# Side-chain replacements in a minibinder against a Nitrospirales arsenate reductase

The binder covers a surface of Nitrospirales arsenate reductase (glutaredoxin) made of helical segments and neighboring loops. The loops carry a cysteine and a cluster of lysines and arginines, while the helices present a mix of polar and nonpolar side chains. The 84-residue minibinder meets this surface with its first and third helices. Structures and binding changes alike are computed for each variant, not measured.

Target sequence: MADILIYHKPTCSTCRQVIKLVEESGQPFTTINYYEKTFSKSTLKGLLKKAGIKSSEIIRKKEEIYKKLNLQDSEFTDDELLDILIKHPDLIQRPLVQKGDQVILARPPETVSKILN

Starting binder sequence: SERQRWAWKIFYNMMQDFAESNGLTEYLEEYVEEDENYEPTEEELEEIREMMEEVDDFEDHPEKDPKAMLRMMINLYERLRRRR

Every replacement is in the binder. Each candidate is built on the current lead, initially the starting design, and compared with it.

## 1. p.Glu59Gln

In the p.Glu59Gln variant, predicted recognition of the target is poorer. Binder Glu59, in helix 3, rests against target Cys12 and Ser13, hydrogen-bonds to that serine and forms a salt bridge with target Arg16. Glutamine keeps the hydrogen bonding and extends it to the backbone of target Thr11, but loses the salt bridge. Binder Asp56 also parts from target Arg94. Because the side chains are similar in size, charge is the likely difference. The starting design remains the lead.

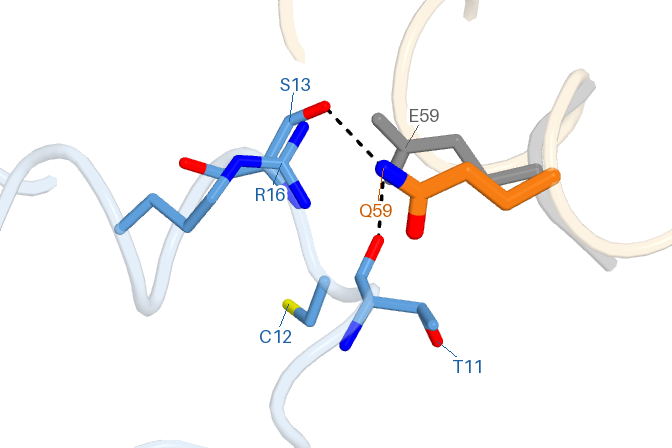
Binder p.Glu59Gln near target Thr11, Cys12, Ser13 and Arg16, with the old side chain gray, the new one orange and target residues blue. Only one of the repeated predictions is pictured each time, with dashes for its possible hydrogen bonds; the description keeps to bonds found in a majority of the models.

## 2. p.Arg49His

The predicted affinity class for p.Arg49His is greatly improved. Binder Arg49, in helix 3, lies against target Pro108 and forms a salt bridge with target Glu110. Histidine keeps the proline contact and hydrogen-bonds to the glutamate instead. A compact ring may fit here better than a long, flexible chain, although the contacts alone do not explain so large a gain. This candidate becomes the current lead.

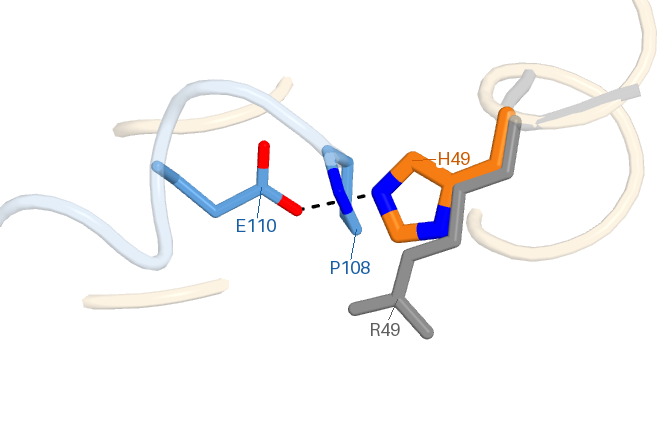
Binder p.Arg49His beside target Pro108 and Glu110.

## 3. p.Asn13Asp + p.Glu53Ile + p.Asp60Glu

The binder is altered by p.Asn13Asp + p.Glu53Ile + p.Asp60Glu, and its modelled grip on the target loosens. In helix 1, Asp13 gains a salt bridge with target Lys20. In helix 3, Ile53 gives up the salt bridge to target Arg107 and only grazes target Lys62. The longer Glu60 still pairs with target Lys9 and Arg94, but no longer with target Arg60. The losses on the basic loops may outweigh the new pairing, and the candidate is set aside.

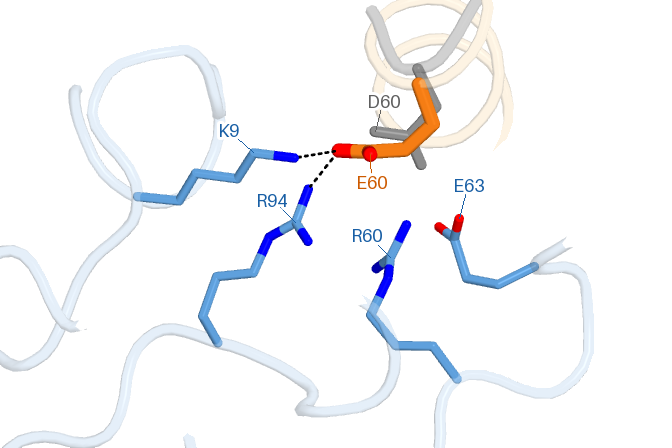
Binder p.Asp60Glu among target Lys9, Arg60, Glu63 and Arg94.

## 4. p.His49Val + p.Asp60Phe

The predicted effect of p.His49Val + p.Asp60Phe on binding is strongly detrimental. Binder Val49 still meets target Pro108 but cannot hydrogen-bond to target Glu110. Phe60 leans on target Glu63, removing a clash of negative charges at the price of the salt bridges to target Lys9, Arg60 and Arg94. Binder Asp56 and Glu59 lose contacts too. An aromatic ring seems poorly suited to this charged cluster, though either replacement could contribute. The lead is unchanged.

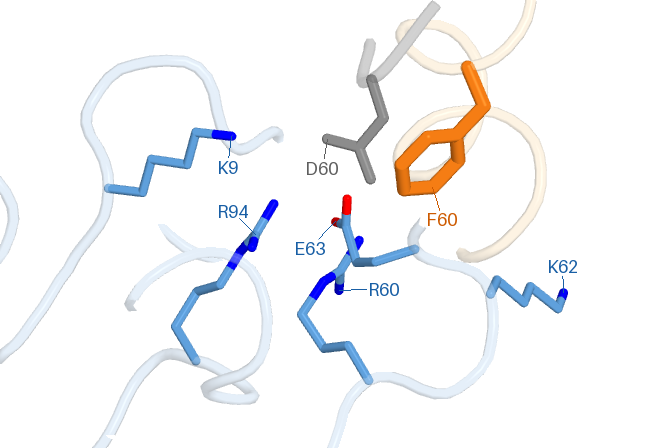
Binder p.Asp60Phe with target Lys9, Arg60, Lys62, Glu63 and Arg94.

## 5. p.Ser21Ile + p.Asn22His

In the p.Ser21Ile + p.Asn22His variant, predicted recognition of the target is better. Binder Ser21, in helix 1, only brushes target Arg16, whereas isoleucine settles against it, plausibly along the arginine's nonpolar stem. Binder position 22 has no lasting target contact as either asparagine or histidine. The added packing may explain the gain, but neither replacement is tested alone. Both are carried forward.

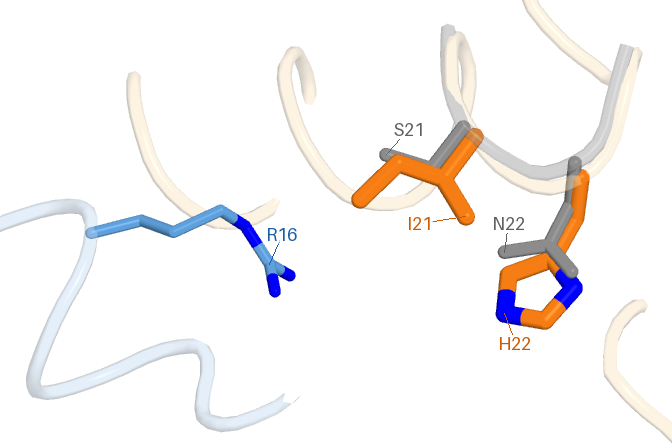
Binder p.Ser21Ile + p.Asn22His near target Arg16.

## 6. p.Glu53Asp + p.Glu59Ile

The predicted affinity class for p.Glu53Asp + p.Glu59Ile is severely compromised. Binder Asp53 preserves the salt bridge to target Arg107. Ile59 touches target Thr11 and Cys12 but loses the polar links to target Ser13 and Arg16. Binder Asp56 trades its pairing with target Arg60 and Arg94 for hydrogen bonds to target Ser13 and Thr14, and binder Ile21 leaves target Arg16. As in candidate 1, removing the acid at 59 appears to unsettle its neighbors. Neither replacement is kept.

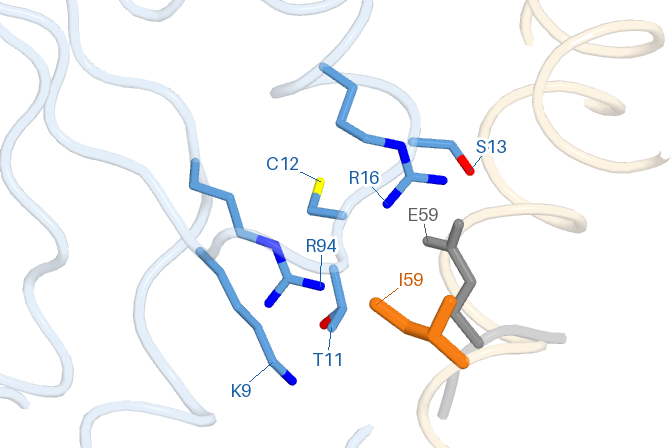
Binder p.Glu59Ile with target Lys9, Thr11, Cys12, Ser13, Arg16 and Arg94.

## 7. p.Ala7Val + p.Ile10Val

With p.Ala7Val + p.Ile10Val, the binder's modelled grip loosens. Both positions lie in helix 1. Val7 contacts target Glu110, as alanine does. Binder Ile10 spans target Gln17, Leu21, Pro109 and Glu110, while the shorter valine reaches only the leucine and proline. Incomplete filling of this patch is a reasonable explanation, although added bulk at position 7 may also matter. The current lead stands.

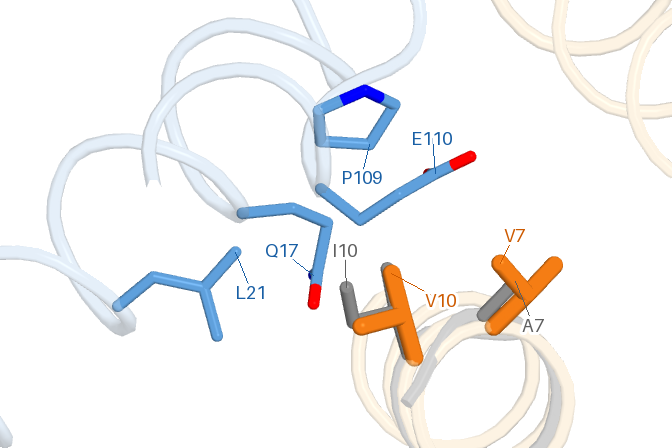
Binder p.Ala7Val + p.Ile10Val facing target Gln17, Leu21, Pro109 and Glu110.

## 8. p.Glu29Arg

The predicted effect of p.Glu29Arg on binding is essentially neutral. Binder position 29 lies in helix 2, and neither side chain makes a persistent contact with the target. That separation probably explains why a charge reversal is tolerated. The lead keeps Glu29.

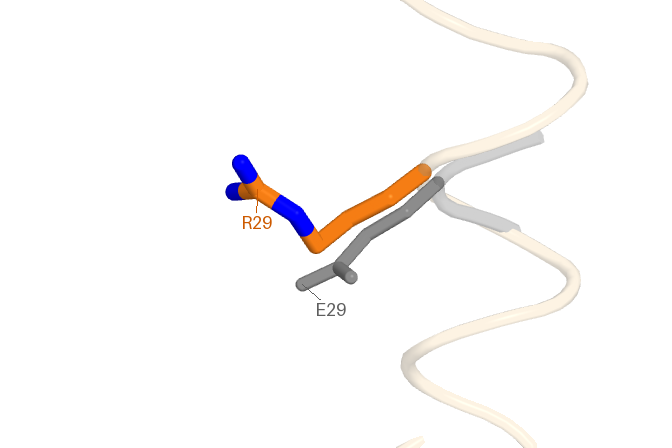
Binder p.Glu29Arg, with no target residue near enough to be drawn.

## 9. p.Asn13Tyr

In the p.Asn13Tyr variant, predicted recognition of the target is poorer. Binder Asn13 makes only glancing contact with target Gln17 and Lys20, while tyrosine lies against the lysine. The ring may be too bulky for this polar edge of the site, but the contacts show no clear cause for the decline. Tyrosine is not adopted.

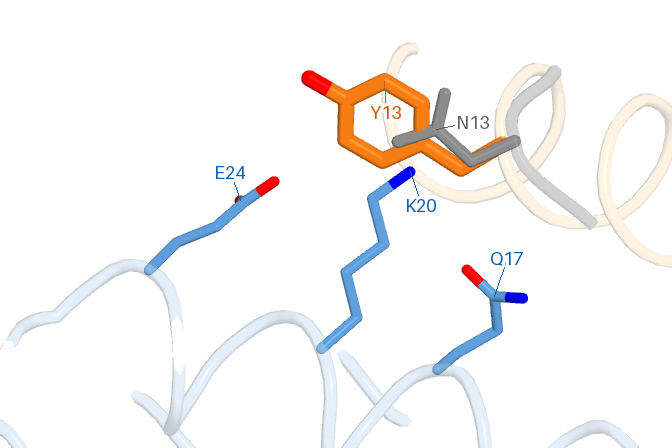
Binder p.Asn13Tyr near target Gln17, Lys20 and Glu24.

## 10. p.Ile10Thr + p.Tyr38Asp

The predicted affinity class for p.Ile10Thr + p.Tyr38Asp is compromised. Binder Thr10 retains target Gln17 and Pro109 but loses target Leu21 and Glu110. Binder position 38 is in a loop and stays clear of the target in both forms. Together with candidate 7, this suggests that position 10 needs the nonpolar reach of isoleucine, though an indirect effect from the loop is possible. The lead is unchanged.

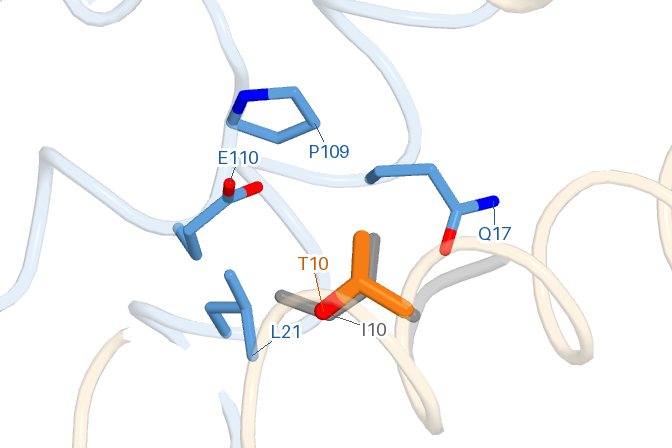
Binder p.Ile10Thr facing target Gln17, Leu21, Pro109 and Glu110.

## 11. p.Asp17Tyr + p.Met52Trp + p.Asp56Trp

The binder is altered by p.Asp17Tyr + p.Met52Trp + p.Asp56Trp, and its modelled grip is greatly loosened. In the lead, Asp17 of helix 1 pairs with target Arg16. In helix 3, Met52 rests on target Pro109, and Asp56 forms salt bridges with target Arg60, Arg94 and Arg107. The variant cannot be placed reliably on the target, so its new contacts are unknown. Crowding by the aromatic rings and loss of negative charge are both plausible causes. The candidate is dropped.

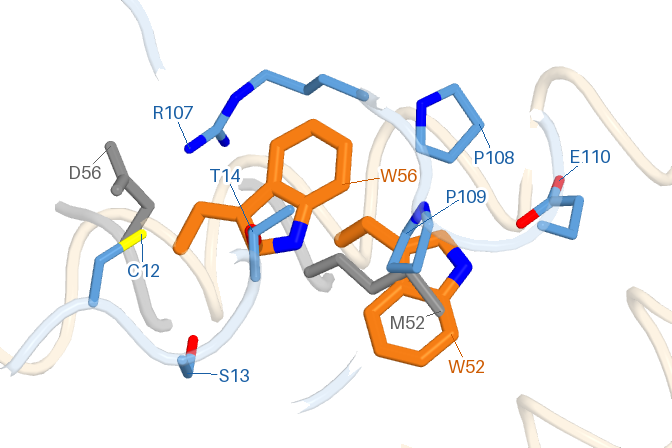
Binder p.Met52Trp + p.Asp56Trp with target Cys12, Ser13, Thr14, Arg107, Pro108, Pro109 and Glu110.

## 12. p.Trp6Leu + p.Asn13Ser + p.Glu43Ala

The predicted effect of p.Trp6Leu + p.Asn13Ser + p.Glu43Ala on binding is favorable. In helix 1, Leu6 keeps tryptophan's contact with target Glu110 but not with target Leu21. Binder Ser13 hydrogen-bonds to target Gln17 and Lys20, which asparagine only skims. Position 43, in helix 3, stays off the interface. Some packing is lost, between binder Ile21 and target Arg16 and between binder His49 and target Glu110. The serine's hydrogen bonds may outweigh this, but its share is not isolated. All three replacements enter the current lead.

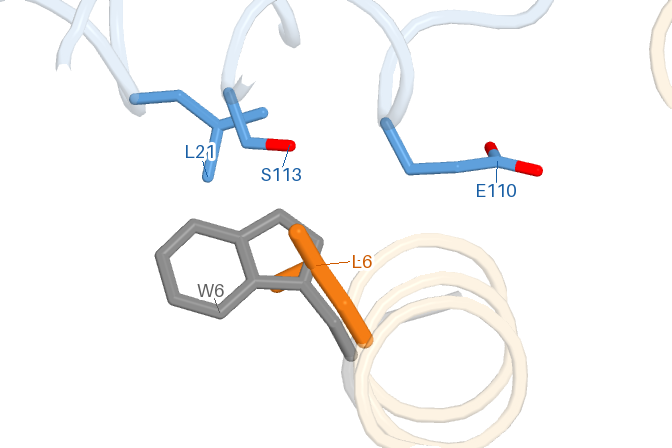
Binder p.Trp6Leu near target Leu21, Glu110 and Ser113.

## 13. p.Asp56Asn + p.Glu59Lys

In the p.Asp56Asn + p.Glu59Lys variant, predicted recognition of the target is much poorer. Binder Asn56 hydrogen-bonds to target Ser13 and Thr14 in place of aspartate's salt bridges. Lys59 loses the glutamate's contacts and brings a positive charge near target Lys9, Arg60 and Arg94. Binder Asp60 also separates from target Lys9 and Arg60. Lost attraction and added repulsion probably act together, and the lead keeps both acids.

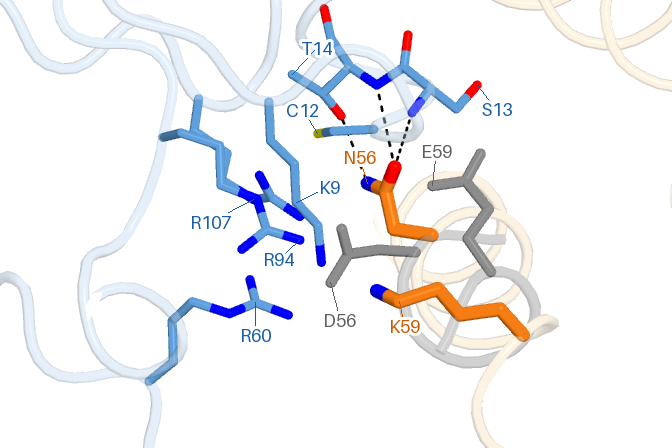
Binder p.Asp56Asn + p.Glu59Lys with target Lys9, Cys12, Ser13, Thr14, Arg60, Arg94 and Arg107.

## 14. p.Asp57Tyr

The predicted affinity class for p.Asp57Tyr is essentially unaltered. Binder Asp57, in helix 3, forms a salt bridge with target Lys62, which tyrosine only brushes. This pairing appears dispensable, perhaps because exposure to water weakens it. The lead retains Asp57.

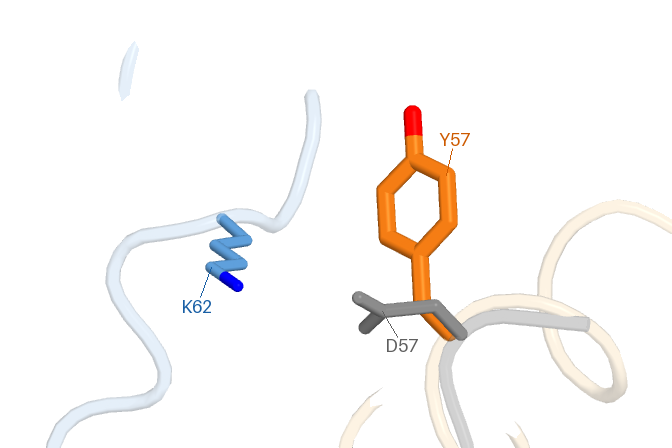
Binder p.Asp57Tyr beside target Lys62.

## 15. p.Ser13Glu + p.His49Leu + p.Glu53Ala

With p.Ser13Glu + p.His49Leu + p.Glu53Ala, the binder's modelled grip loosens sharply. Binder Glu13 exchanges serine's hydrogen bonds for a salt bridge to target Lys20, but also approaches the negative target Glu24. Leu49 keeps target Pro108 without the hydrogen bond to target Glu110, and Ala53 loses target Arg107. Binder Ala7, Met52 and Asp56 shed contacts as well, although binder Ile21 regains target Arg16. The disturbance is too widespread to assign to one replacement, and none is kept.

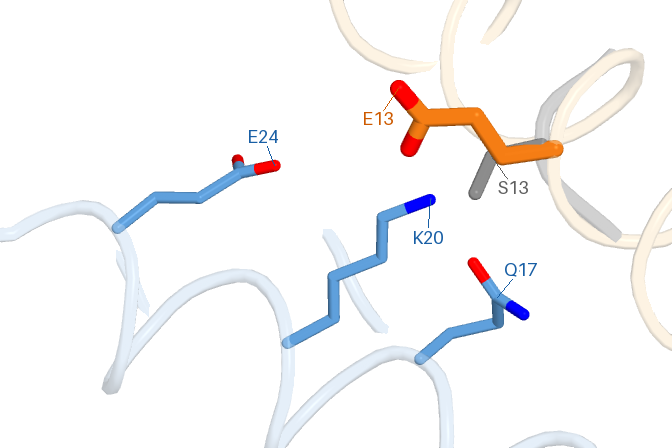
Binder p.Ser13Glu near target Gln17, Lys20 and Glu24.

## 16. p.Met14Phe + p.His49Ser + p.Asp56Pro

The predicted effect of p.Met14Phe + p.His49Ser + p.Asp56Pro on binding is strongly detrimental. Binder Phe14, in helix 1, contacts target Ser13 and Gln17 just as methionine does. Ser49 hardly reaches target Pro108 and loses target Glu110. Pro56 forfeits the aspartate's salt bridges and, lacking a backbone amide hydrogen, may distort helix 3. Consistent with such a shift, binder Asp57 now pairs with target Lys9 and Arg94, while binder Glu59 loses contacts with target Cys12 and Ser13. The current lead stands.

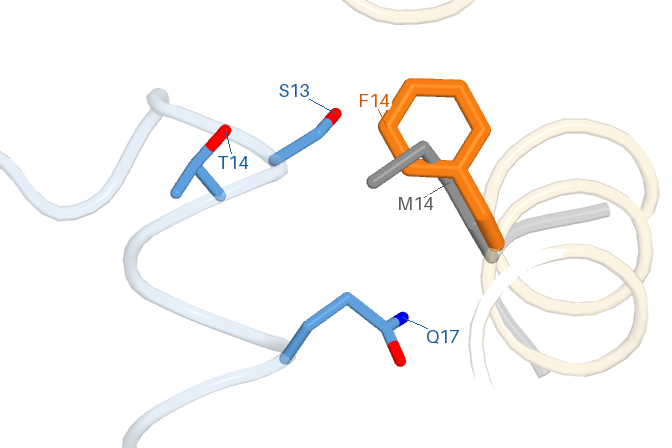
Binder p.Met14Phe beside target Ser13, Thr14 and Gln17.

## 17. p.Ile21Val + p.Asp56Gln + p.Glu59Arg

In the p.Ile21Val + p.Asp56Gln + p.Glu59Arg variant, predicted recognition of the target is much poorer. Binder Val21 grazes target Arg16, as isoleucine does in this lead. Gln56 touches target Cys12 and Arg107 and hydrogen-bonds to the backbone of target Ser13, but cannot form salt bridges. Arg59 meets target Thr11 and sets a positive charge beside target Arg16, the glutamate's former partner. Binder Asp60 also loses target Arg60. As in candidate 13, charge mismatch is the likely cause, and the candidate is set aside.

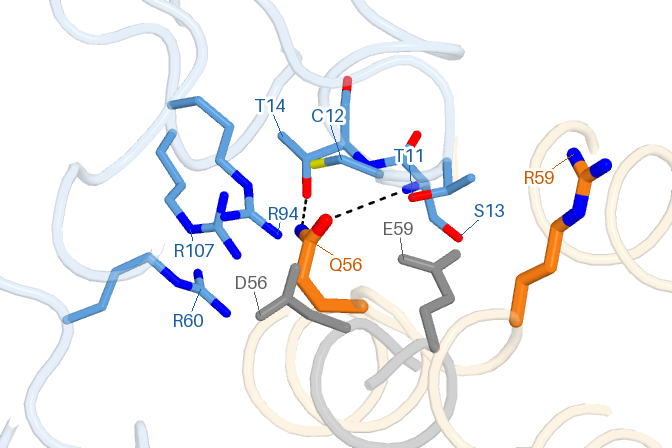
Binder p.Asp56Gln + p.Glu59Arg with target Thr11, Cys12, Ser13, Thr14, Arg60, Arg94 and Arg107.

## The final design and what the target favors

The best design is candidate 12, which carries p.Trp6Leu + p.Asn13Ser + p.Ser21Ile + p.Asn22His + p.Glu43Ala + p.Arg49His. Its interface is modelled with confidence, and it is predicted to bind far better than the starting design.

Final binder sequence: SERQRLAWKIFYSMMQDFAEIHGLTEYLEEYVEEDENYEPTEAELEEIHEMMEEVDDFEDHPEKDPKAMLRMMINLYERLRRRR

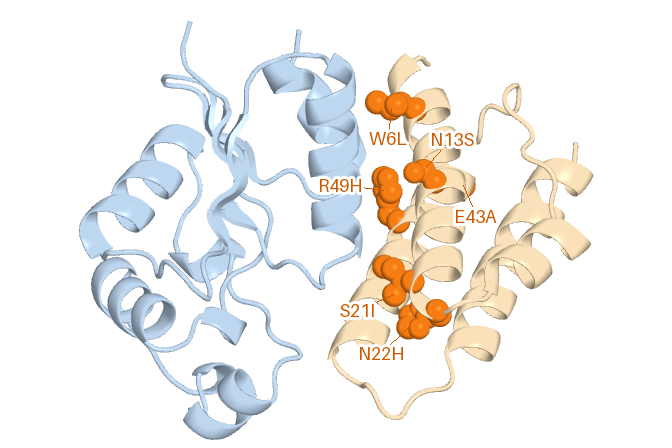
The final complex, with the target pale blue, the binder pale orange and side chains that differ from the start as orange spheres.

The predictions favor an acidic face on binder helix 3. Binder Asp56 and Asp60 engage the cluster of target Lys9, Arg60, Arg94 and Arg107, with binder Glu53 also meeting Arg107. Binder Glu59 links target Ser13 and Arg16, and even glutamine there lowers predicted binding. The evidence for positions 53, 56 and 60 comes only from combined replacements, while binder positions 29 and 57 each tolerate the change tried.

Around target Pro108, Pro109 and Glu110, the favored binder residues are histidine at 49, which combines packing with a hydrogen bond and gives the clearest single gain, and isoleucine at 10, which extends to target Gln17 and Leu21. Binder Met14 and Met52 add packing and Asp17 pairs with target Arg16, though none is tested alone. At binder position 13, a small hydrogen-bonding serine appears to suit target Gln17 and Lys20.

The predictions argue against neutral or positive side chains at binder positions 56 and 59, an aromatic ring at 60, a shorter side chain at 10 and a bulky one at 13. They also disfavor giving up salt bridges to the target's basic cluster in exchange for new hydrogen bonds nearby.